Target, a tetratricopeptide repeat protein from Cryptobacteroides: MTEKSSNNEPGSAAQWYDLGCIYRKRGEFGHAVNAFRTAAEVAGEQLALLEDGPEKKALSAIREKAEASVGLVLRITGFVNKDLMNP

Starting binder: SSEKEEIKRSKERAKRAAKKVKDYLIKNAKSEKERKRAERFYKRFLDFLEKHKDSLDLVETKLALAEKLESKTEKADKDKPLTLDELLEDIRNQ

Predicted structure:
Amino acid sequence: MTEKSSNNEPGSAAQWYDLGCIYRKRGEFGHAVNAFRTAAEVAGEQLALLEDGPEKKALSAIREKAEASVGLVLRITGFVNKDLMNP
Amino acid sequence: SSEKEEIKRSKERAKRAAKKVKDYLIKNAKSEKERKRAERFYKRFLDFLEKHKDSLDLVETKLALAEKLESKTEKADKDKPLTLDELLEDIRNQ
């Protein structure tokens, strides 16, 4: 998919998640959603390869946070239009 | 404690930014309907902040939205002021 690993770019789910948070705080909401979705995709692919244990649990938490963050941004930007314009 | 203080500062910044956006929209409104929409925008913005006052993520995201909108009003051509619809449309394209 879109995942590529390099020393100077996000390659782990955690790194993609952190980048999404930076974009969200900057108000770059399209970039934030893309980064959070990428974090969830990378996490999901790696979770399929892990046995139950602390590594799997930690990565599952990242996936969950990333998916929740996508929902948060979409709700705020999508609901902002509806909340602000449709009383 | 530090998170609670950050939430409080972020709420105050968001309220200030949202109020400036409302004032800009009211100043440039061409109808009573547009003025009422600007006031509703601000009221719903404040209601959101109060409803979610314990969530740093939600407050910070709303702050980022408000400050982005404020920045666009400050950069707008004074001869061609932006409407609320135009401000929000630009945000969706980020």
């Amino acid at each position: 998919m879109t995942e590529k690993s390099s020393n100077n770019e996000p390659g782990s789910a955690a790194q993609w998640y952190d980048l999404g948070c930076i974009y969200r705080k900057r108000g770059e909401f399209g970039h934030a959603v893309n980064a959070f979705r990428t974090a969830a995709e990378v996490a999901g692919e790696q979770l399929a390869l892990l046995e139950d244990g602390p590594e799997k649990k930690a990565l599952s938490a990242i996936r969950e946070k990333a998916e929740a963050s996508v929902g948060l941004v979409l709700r705020i930007t999508g609901f902002v239009n509806k909340d602000l314009m449709n009383p | 404690s530090s998170e609670k203080e950050e939430i409080k500062r972020s709420k105050e910044r968001a309220k200030r930014a949202a109020k400036k956006v409302k004032d800009y929209l009211i100043k440039n409104a061409k109808s009573e309907k547009e003025r009422k929409r600007a006031e509703r925008f601000y009221k719903r913005f404040l209601d959101f902040l109060e409803k979610h006052k314990d969530s740093l993520d939600l407050v910070e995201t709303k702050l980022a939205l408000a400050e982005k909108l404020e920045s666009k009003t400050e950069k707008a051509d004074k001869d061609k002021p932006l409407t609320l619809d135009e401000l929000l449309e630009d945000i969706r394209n980020q």

The site was a largely helical surface of the target, with hydrophobic Phe29, Leu72, Ile76, Phe79 and Val80, a basic stretch from Arg24 to Arg26, and the chain's end from Asp83 to Pro87. The binder faced it with its second, third and fourth helices. All structures and binding effects here are model predictions, and experiments could show something different.

The first mutant changed Ala64 to Glu and Leu88 to Val, and came out behind the starting binder in the prediction. Ala64, in helix 3, had rested against target Lys25, and Leu88, in helix 4, against target Met85. The mutant could not be placed reliably on the target, so the effects of the added charge and the shorter side chain were unclear. The starting binder remained the working design, the one on which each new mutant was built and against which it was compared.

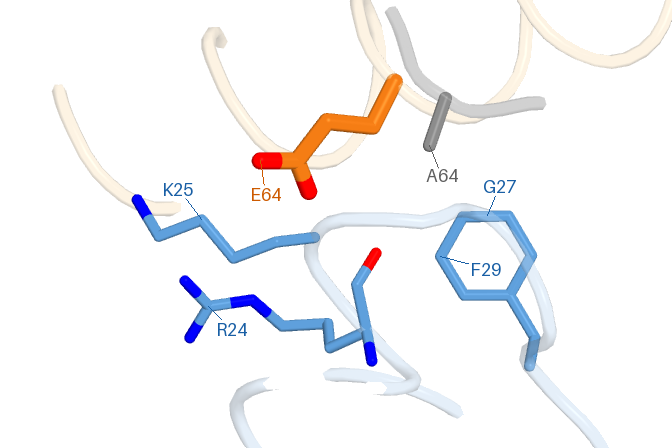
Ala64 to Glu near target Lys25 and Phe29, with the old side chain gray, the new one orange and target residues blue. These views use one predicted model apiece and draw its polar contacts as dashes; only those that persist from model to model count as bonds in the text.

Gln94 to Arg, at the binder's C-terminus, made no appreciable difference to the prediction. Gln94 had formed backbone hydrogen bonds with target Gly30 and His31, whereas Arg only grazed that stretch and made no salt bridge with nearby target Glu28. The mutation was not kept.

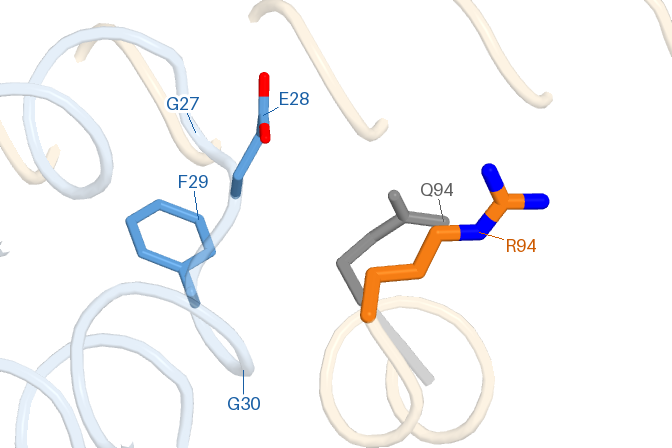
Gln94 to Arg beside target Glu28, Phe29 and Gly30.

Arg40 to Lys with Leu88 to Asn was also computed to be neutral. In helix 2, position 40 exchanged packing on target Pro87 for target Leu84. Asn88 gave up the contact with target Met85, and binder Ile91 moved from target Phe29 to Thr77. The starting binder apparently tolerated some rearrangement here.

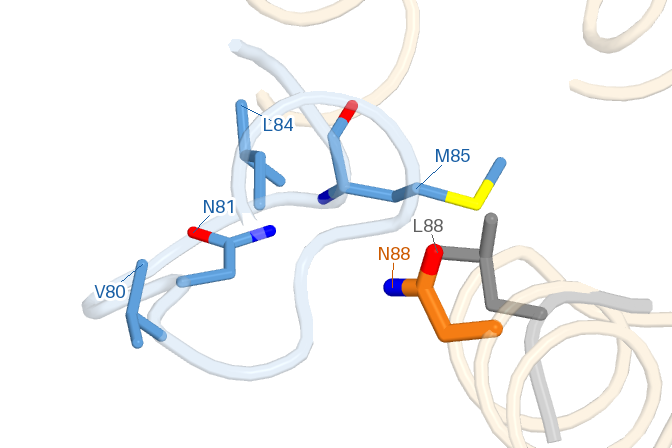
Leu88 to Asn near target Asn81, Leu84 and Met85.

Arg37 to Trp together with Thr61 to Trp was computed to be unfavorable. Arg37, in helix 2, had no lasting target contact, but Thr61, in helix 3, had hydrogen-bonded to target Arg24 and packed against Phe29, Leu72 and Ile76. No dependable complex emerged. Crowding at the enclosed position 61 was a plausible cause, though the two mutations were not separated.

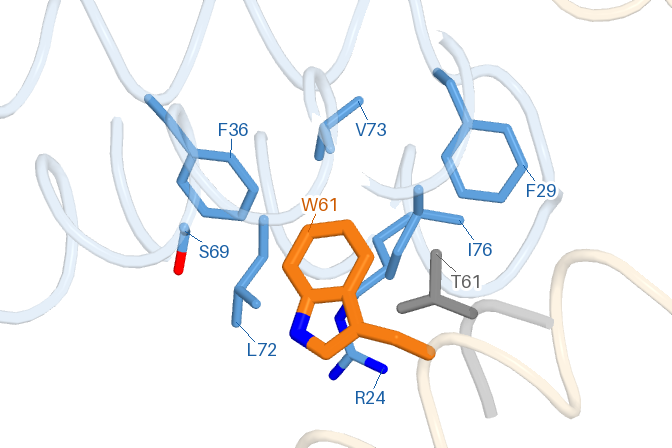
Thr61 to Trp among target Arg24, Phe29, Leu72 and Ile76.

With Arg44 to Thr, in helix 2, the prediction stayed level. Arg44 had hydrogen-bonded to the backbone of target Asp83 and packed on Pro87, while the short Thr held no steady contact. Those interactions seemed to contribute little in the starting binder.

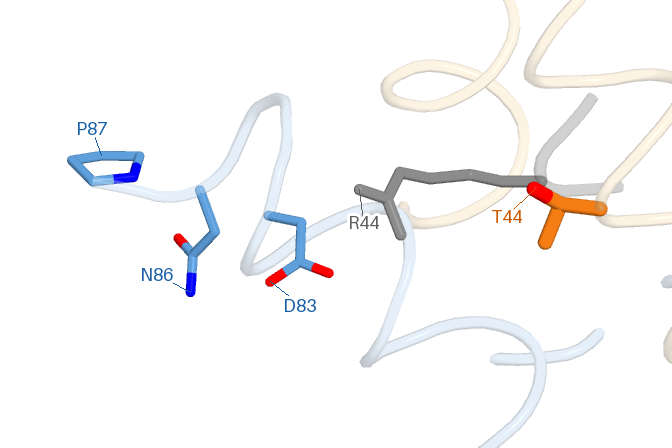
Arg44 to Thr near target Asp83, Asn86 and Pro87.

Changing Phe41 to His and Gln94 to His left the computed result about the same. Position 41, in helix 2, had no stable target contact with either ring. His94 lost the backbone hydrogen bonds and merely brushed target Phe29, Gly30 and His31, again suggesting that little depended on the terminal residue.

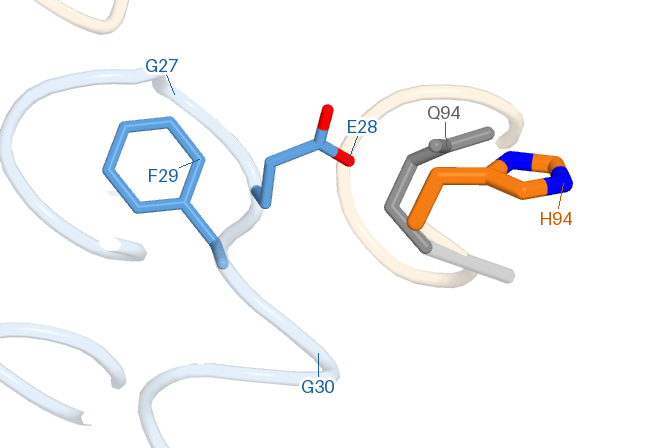
Gln94 to His beside target Glu28, Phe29 and Gly30.

The mutant carrying Arg37 to Lys and Ile91 to Val drew even with the working design in the prediction. Both swaps were conservative. Position 37 remained free of the target, and Val91, in helix 4, packed on target Phe29 as Ile had.

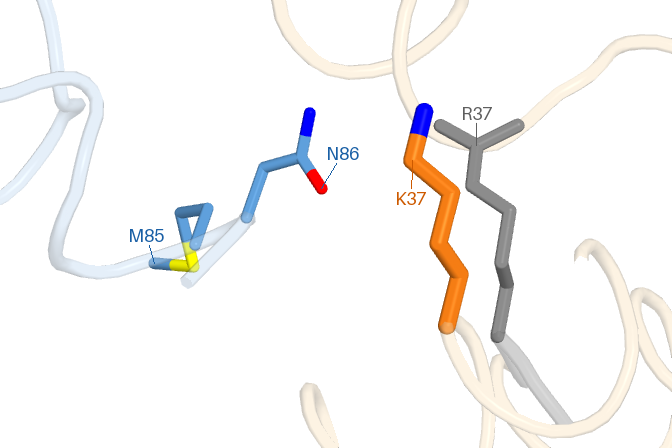
Arg37 to Lys near target Met85 and Asn86.

Thr61 to Val with Leu65 to Tyr came out behind in the prediction. Val resembles Thr in shape but has no hydroxyl to offer target Arg24, and Tyr is bulkier and more polar than the Leu that had packed on target Phe29 and Val80. Either could have disturbed the fit of helix 3, but the modelled complex was too uncertain to say.

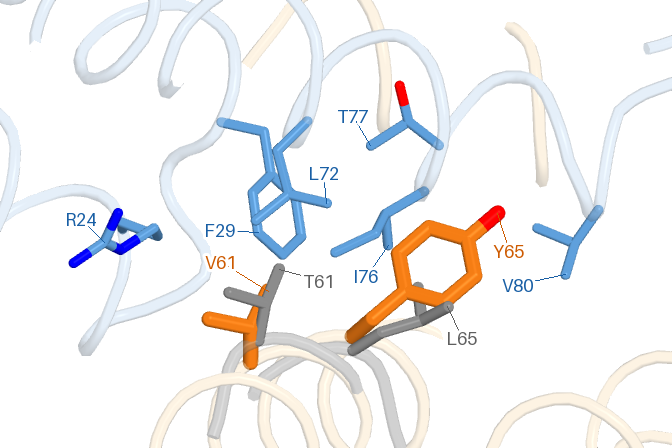
Thr61 to Val and Leu65 to Tyr near target Arg24, Phe29, Ile76 and Val80.

Arg37 to Val plus Arg40 to Ile had no clear computed effect. Ile40 packed on target Leu84 instead of Pro87, and Val37 just reached the same leucine. Neither positive charge appeared necessary at this stage, and the starting binder remained the working design.

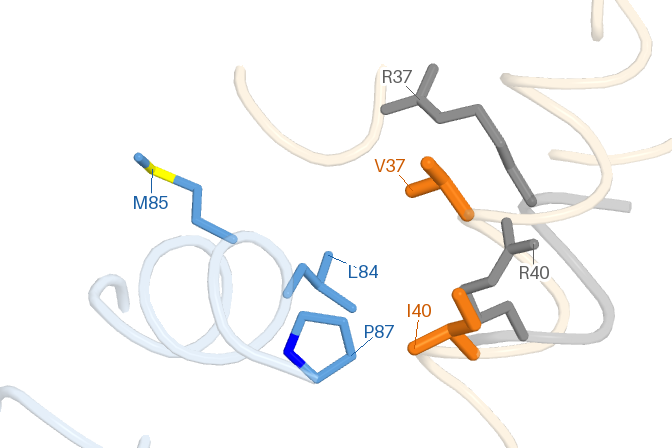
Arg37 to Val and Arg40 to Ile near target Leu84, Met85 and Pro87.

Leu58 to Ala combined with Asp85 to Asn came out ahead in the prediction and became the working design. Leu58, in helix 3, had packed on target Leu72, whereas Ala made only glancing contact with target Leu72 and Ile76. Binder position 85, in helix 4, had no steady contact before or after. Binder Thr61 also lost its hydrogen bond to target Arg24 and its packing on Leu72, so the contacts did not explain the gain.

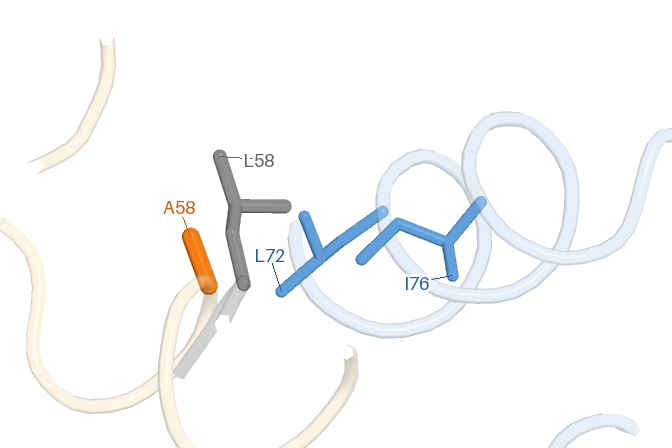
Leu58 to Ala beside target Leu72 and Ile76.

Lys62 to Ser with Ala64 to Trp, both in helix 3, was computed to be favorable, and both were carried forward. Ser62 gave up the packing that Lys had made on target Ile76. Where Ala64 had touched target Lys25 and Phe29, the broad indole lay across Arg26, Gly27 and Phe29, a surface where glycine leaves room for a flat ring. Helix 2 also gained contacts: binder Arg37 formed a salt bridge with target Asp83, and binder Phe41 and Arg44 engaged target Phe79. Binder Leu65 and Ile91 left target Phe29. The Trp was a plausible source of the gain, but it was not tested alone.

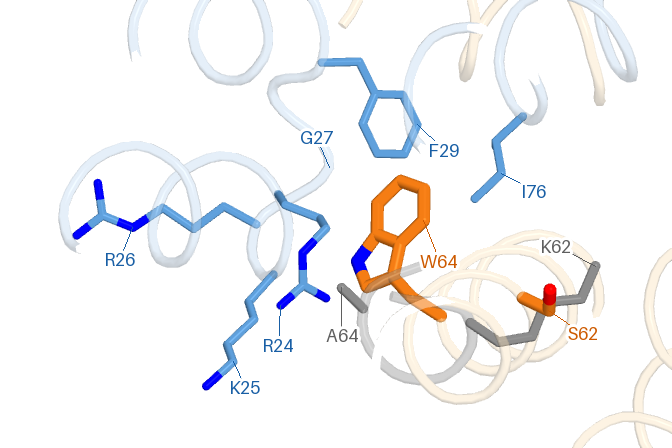
Ala64 to Trp and Lys62 to Ser near target Arg26, Gly27, Phe29 and Ile76.

The mutant with Arg44 to Tyr and Leu84 to Ala fell far behind in the prediction. In this working design, Arg44 had hydrogen-bonded to the backbone of target Phe79 and formed a salt bridge with Asp83. Tyr kept only packing on Phe79. Binder position 84, in helix 4, went from grazing target Asp83 to packing on target Leu84. Binder Arg37 lost its salt bridge too, and binder Lys51 came close to the like-charged target Arg75. Poorer charge pairing may have contributed, although Thr44 had been tolerated in the starting binder.

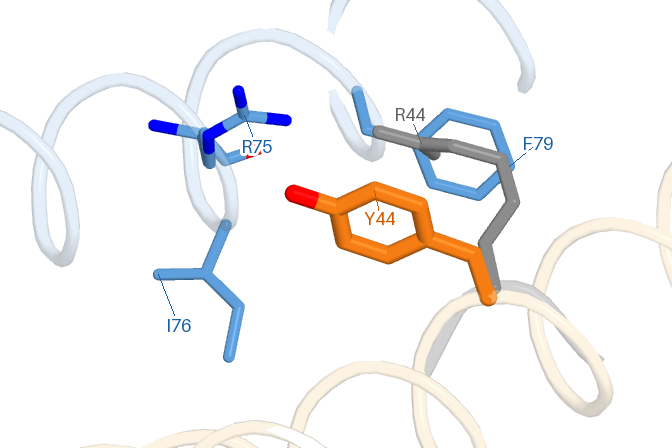
Arg44 to Tyr near target Arg75, Ile76 and Phe79, with the old binder laid onto the new pose.

On its own, Leu88 to Glu was computed to be strongly unfavorable. Leu88 had by then been packing on target Val80, Asp83 and Leu84, and the mutant yielded no trustworthy binding mode. A carboxylate among hydrophobic groups and beside another acid was probably costly in a way that the uncharged Asn tried earlier was not.

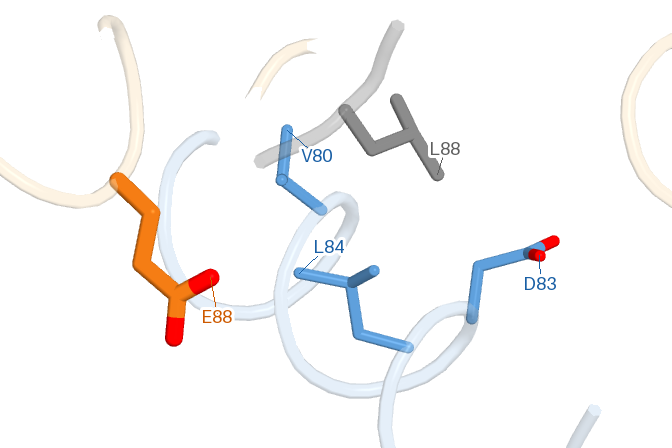
Leu88 to Glu near target Val80, Asp83 and Leu84, with the mutant laid onto the earlier design's pose.

Arg40 to Leu paired with Leu88 to Ser came out behind in the prediction. Leu40 could not replace the arginine's hydrogen bond to the backbone of target Asn86, and the small Ser88 retained only target Val80. Binder Arg37 also let go of target Asp83 and Pro87. Both mutated positions had tolerated changes in the starting binder, so the hold on the target's tail may have mattered more by this point.

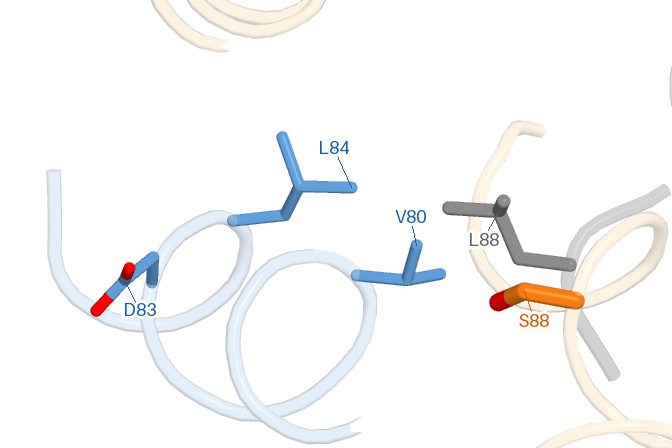
Leu88 to Ser near target Val80, Asp83 and Leu84.

The single mutation Ser62 to Met was computed to be favorable and entered the working design. Ser had made no steady contact, while Met packed on target Ile76 and Phe79. Its long, flexible side chain probably suited this hydrophobic patch by offering the reach of the original Lys without the charge.

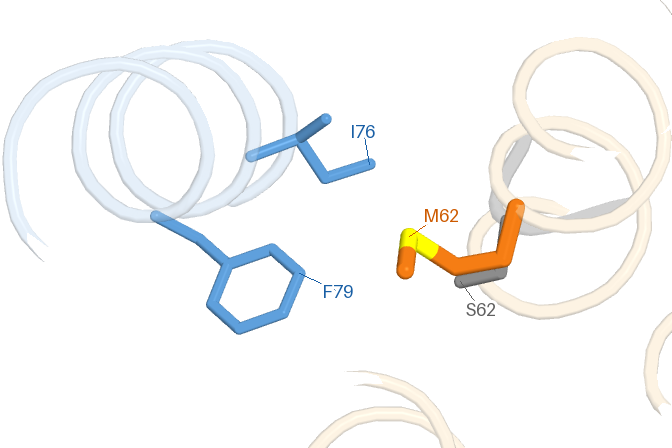
Ser62 to Met beside target Ile76 and Phe79.

Thr61 to Trp, this time alone, came out far behind in the prediction. Thr had again been hydrogen-bonding to target Arg24 while packing on Phe29 and Ile76. Trp touched more of the target, adding Gly27 and Val73, but lost the hydrogen bond. Binder Met62 also lost its packing on target Ile76, and binder Asp57 its packing on target Arg24. The ring seemed too large to fit without displacing its neighbors.

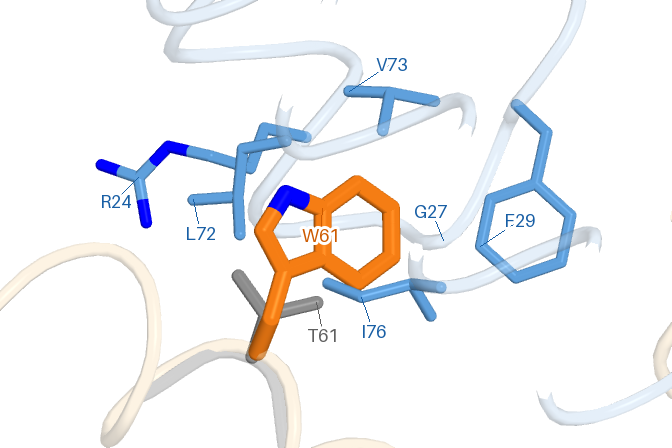
Thr61 to Trp among target Arg24, Gly27, Phe29, Val73 and Ile76.

Arg44 to Lys with Asn85 to Gln moved ahead in the prediction, and both joined the working design. In the preceding complex, Arg44 had only packed on target Phe79. Lys kept that contact, reached Pro87 and formed a salt bridge with Asp83, while the longer Gln85 reached target Met85. Binder Arg40 and Phe41 picked up target Pro87, and binder Glu60 paired with target Arg24. A closer hold on the target's tail may explain the gain, which could not be assigned to either mutation.

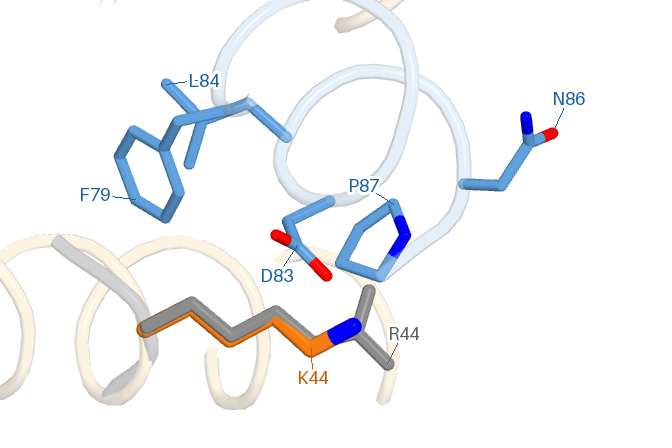
Arg44 to Lys near target Phe79, Asp83 and Pro87.

For Phe48 to Leu with Arg92 to Glu, the computed effect was strongly unfavorable. Leu48, in helix 2, still packed on target Ile76 and Phe79 and added Arg75, but had no aromatic face to offer. Position 92, in helix 4, left target Met85 and hydrogen-bonded to Asn81. Binder Arg40 and Phe41 both lost target Pro87. Losing the ring or placing an acid near the target's acidic end could each have been responsible.

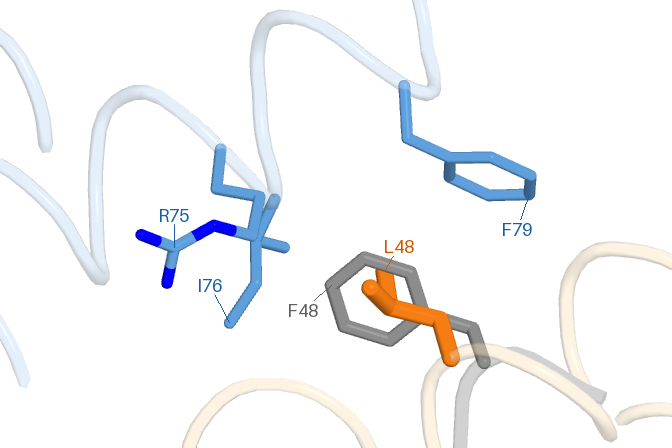
Phe48 to Leu near target Arg75, Ile76 and Phe79.

Arg37 to Glu together with Lys44 to Tyr landed far behind in the prediction. Arg37 had hydrogen-bonded to the backbone of target Met85 and packed on Pro87, and Glu did neither. Tyr44 packed on target Phe79, Asp83 and Leu84 but could not form the salt bridge. Binder Arg40 and Phe41 again lost their links to target Pro87, and binder Glu60 parted from target Arg24. Removing two positive charges and adding a negative one probably suited the target's tail poorly.

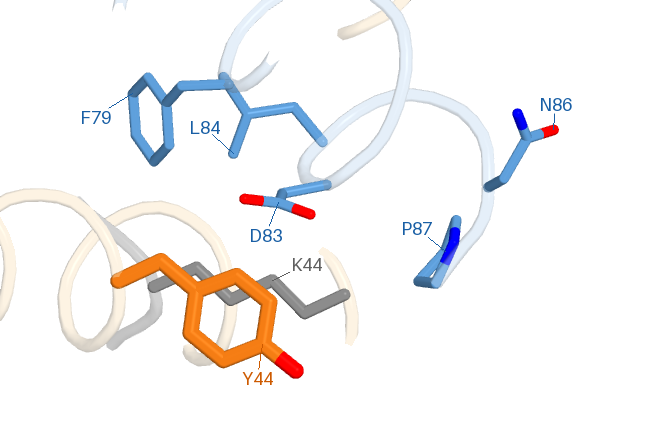
Lys44 to Tyr near target Phe79, Asp83, Leu84 and Pro87.

The best design overall carried Arg44 to Lys, Leu58 to Ala, Lys62 to Met, Ala64 to Trp and Asp85 to Gln. It came out far ahead of the starting binder in the prediction, with a confidently modelled interface.

Final binder: SSEKEEIKRSKERAKRAAKKVKDYLIKNAKSEKERKRAERFYKKFLDFLEKHKDSLDAVETMLWLAEKLESKTEKADKDKPLTLQELLEDIRNQ

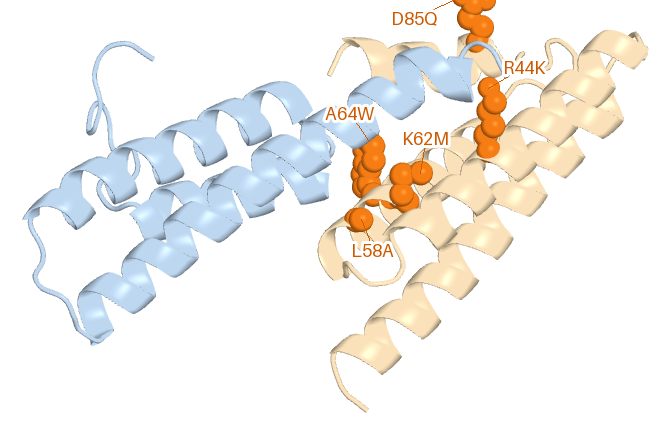
The whole final complex, with the target pale blue, the binder pale orange and the side chains that differ from the start as orange spheres.

The predictions favored a binder that covered the target's hydrophobic center and met the charges on either side. At the center, that meant a long nonpolar side chain such as Met at binder position 62, with Phe retained at 48, both against target Ile76 and Phe79. Position 61 was best left as the small, polar Thr, and Trp64 covered target Arg26, Gly27 and Phe29. Binder Asp57 and Glu60 paired with target Arg24. Along the target's tail, the favored design offered Lys44 to Asp83, Arg37 and Arg40 to the backbone, and Leu88 and an uncharged Gln85 to Met85.

The clearest things to avoid were Trp at binder position 61 and an acid at 88, each computed to be strongly unfavorable alone. The predictions also went against Tyr at 44, acids at 37, 64 or 92, and Leu at 48, though these were seen only alongside other mutations. Apart from Met62, the retained mutations likewise arrived in pairs, so their individual contributions remained uncertain.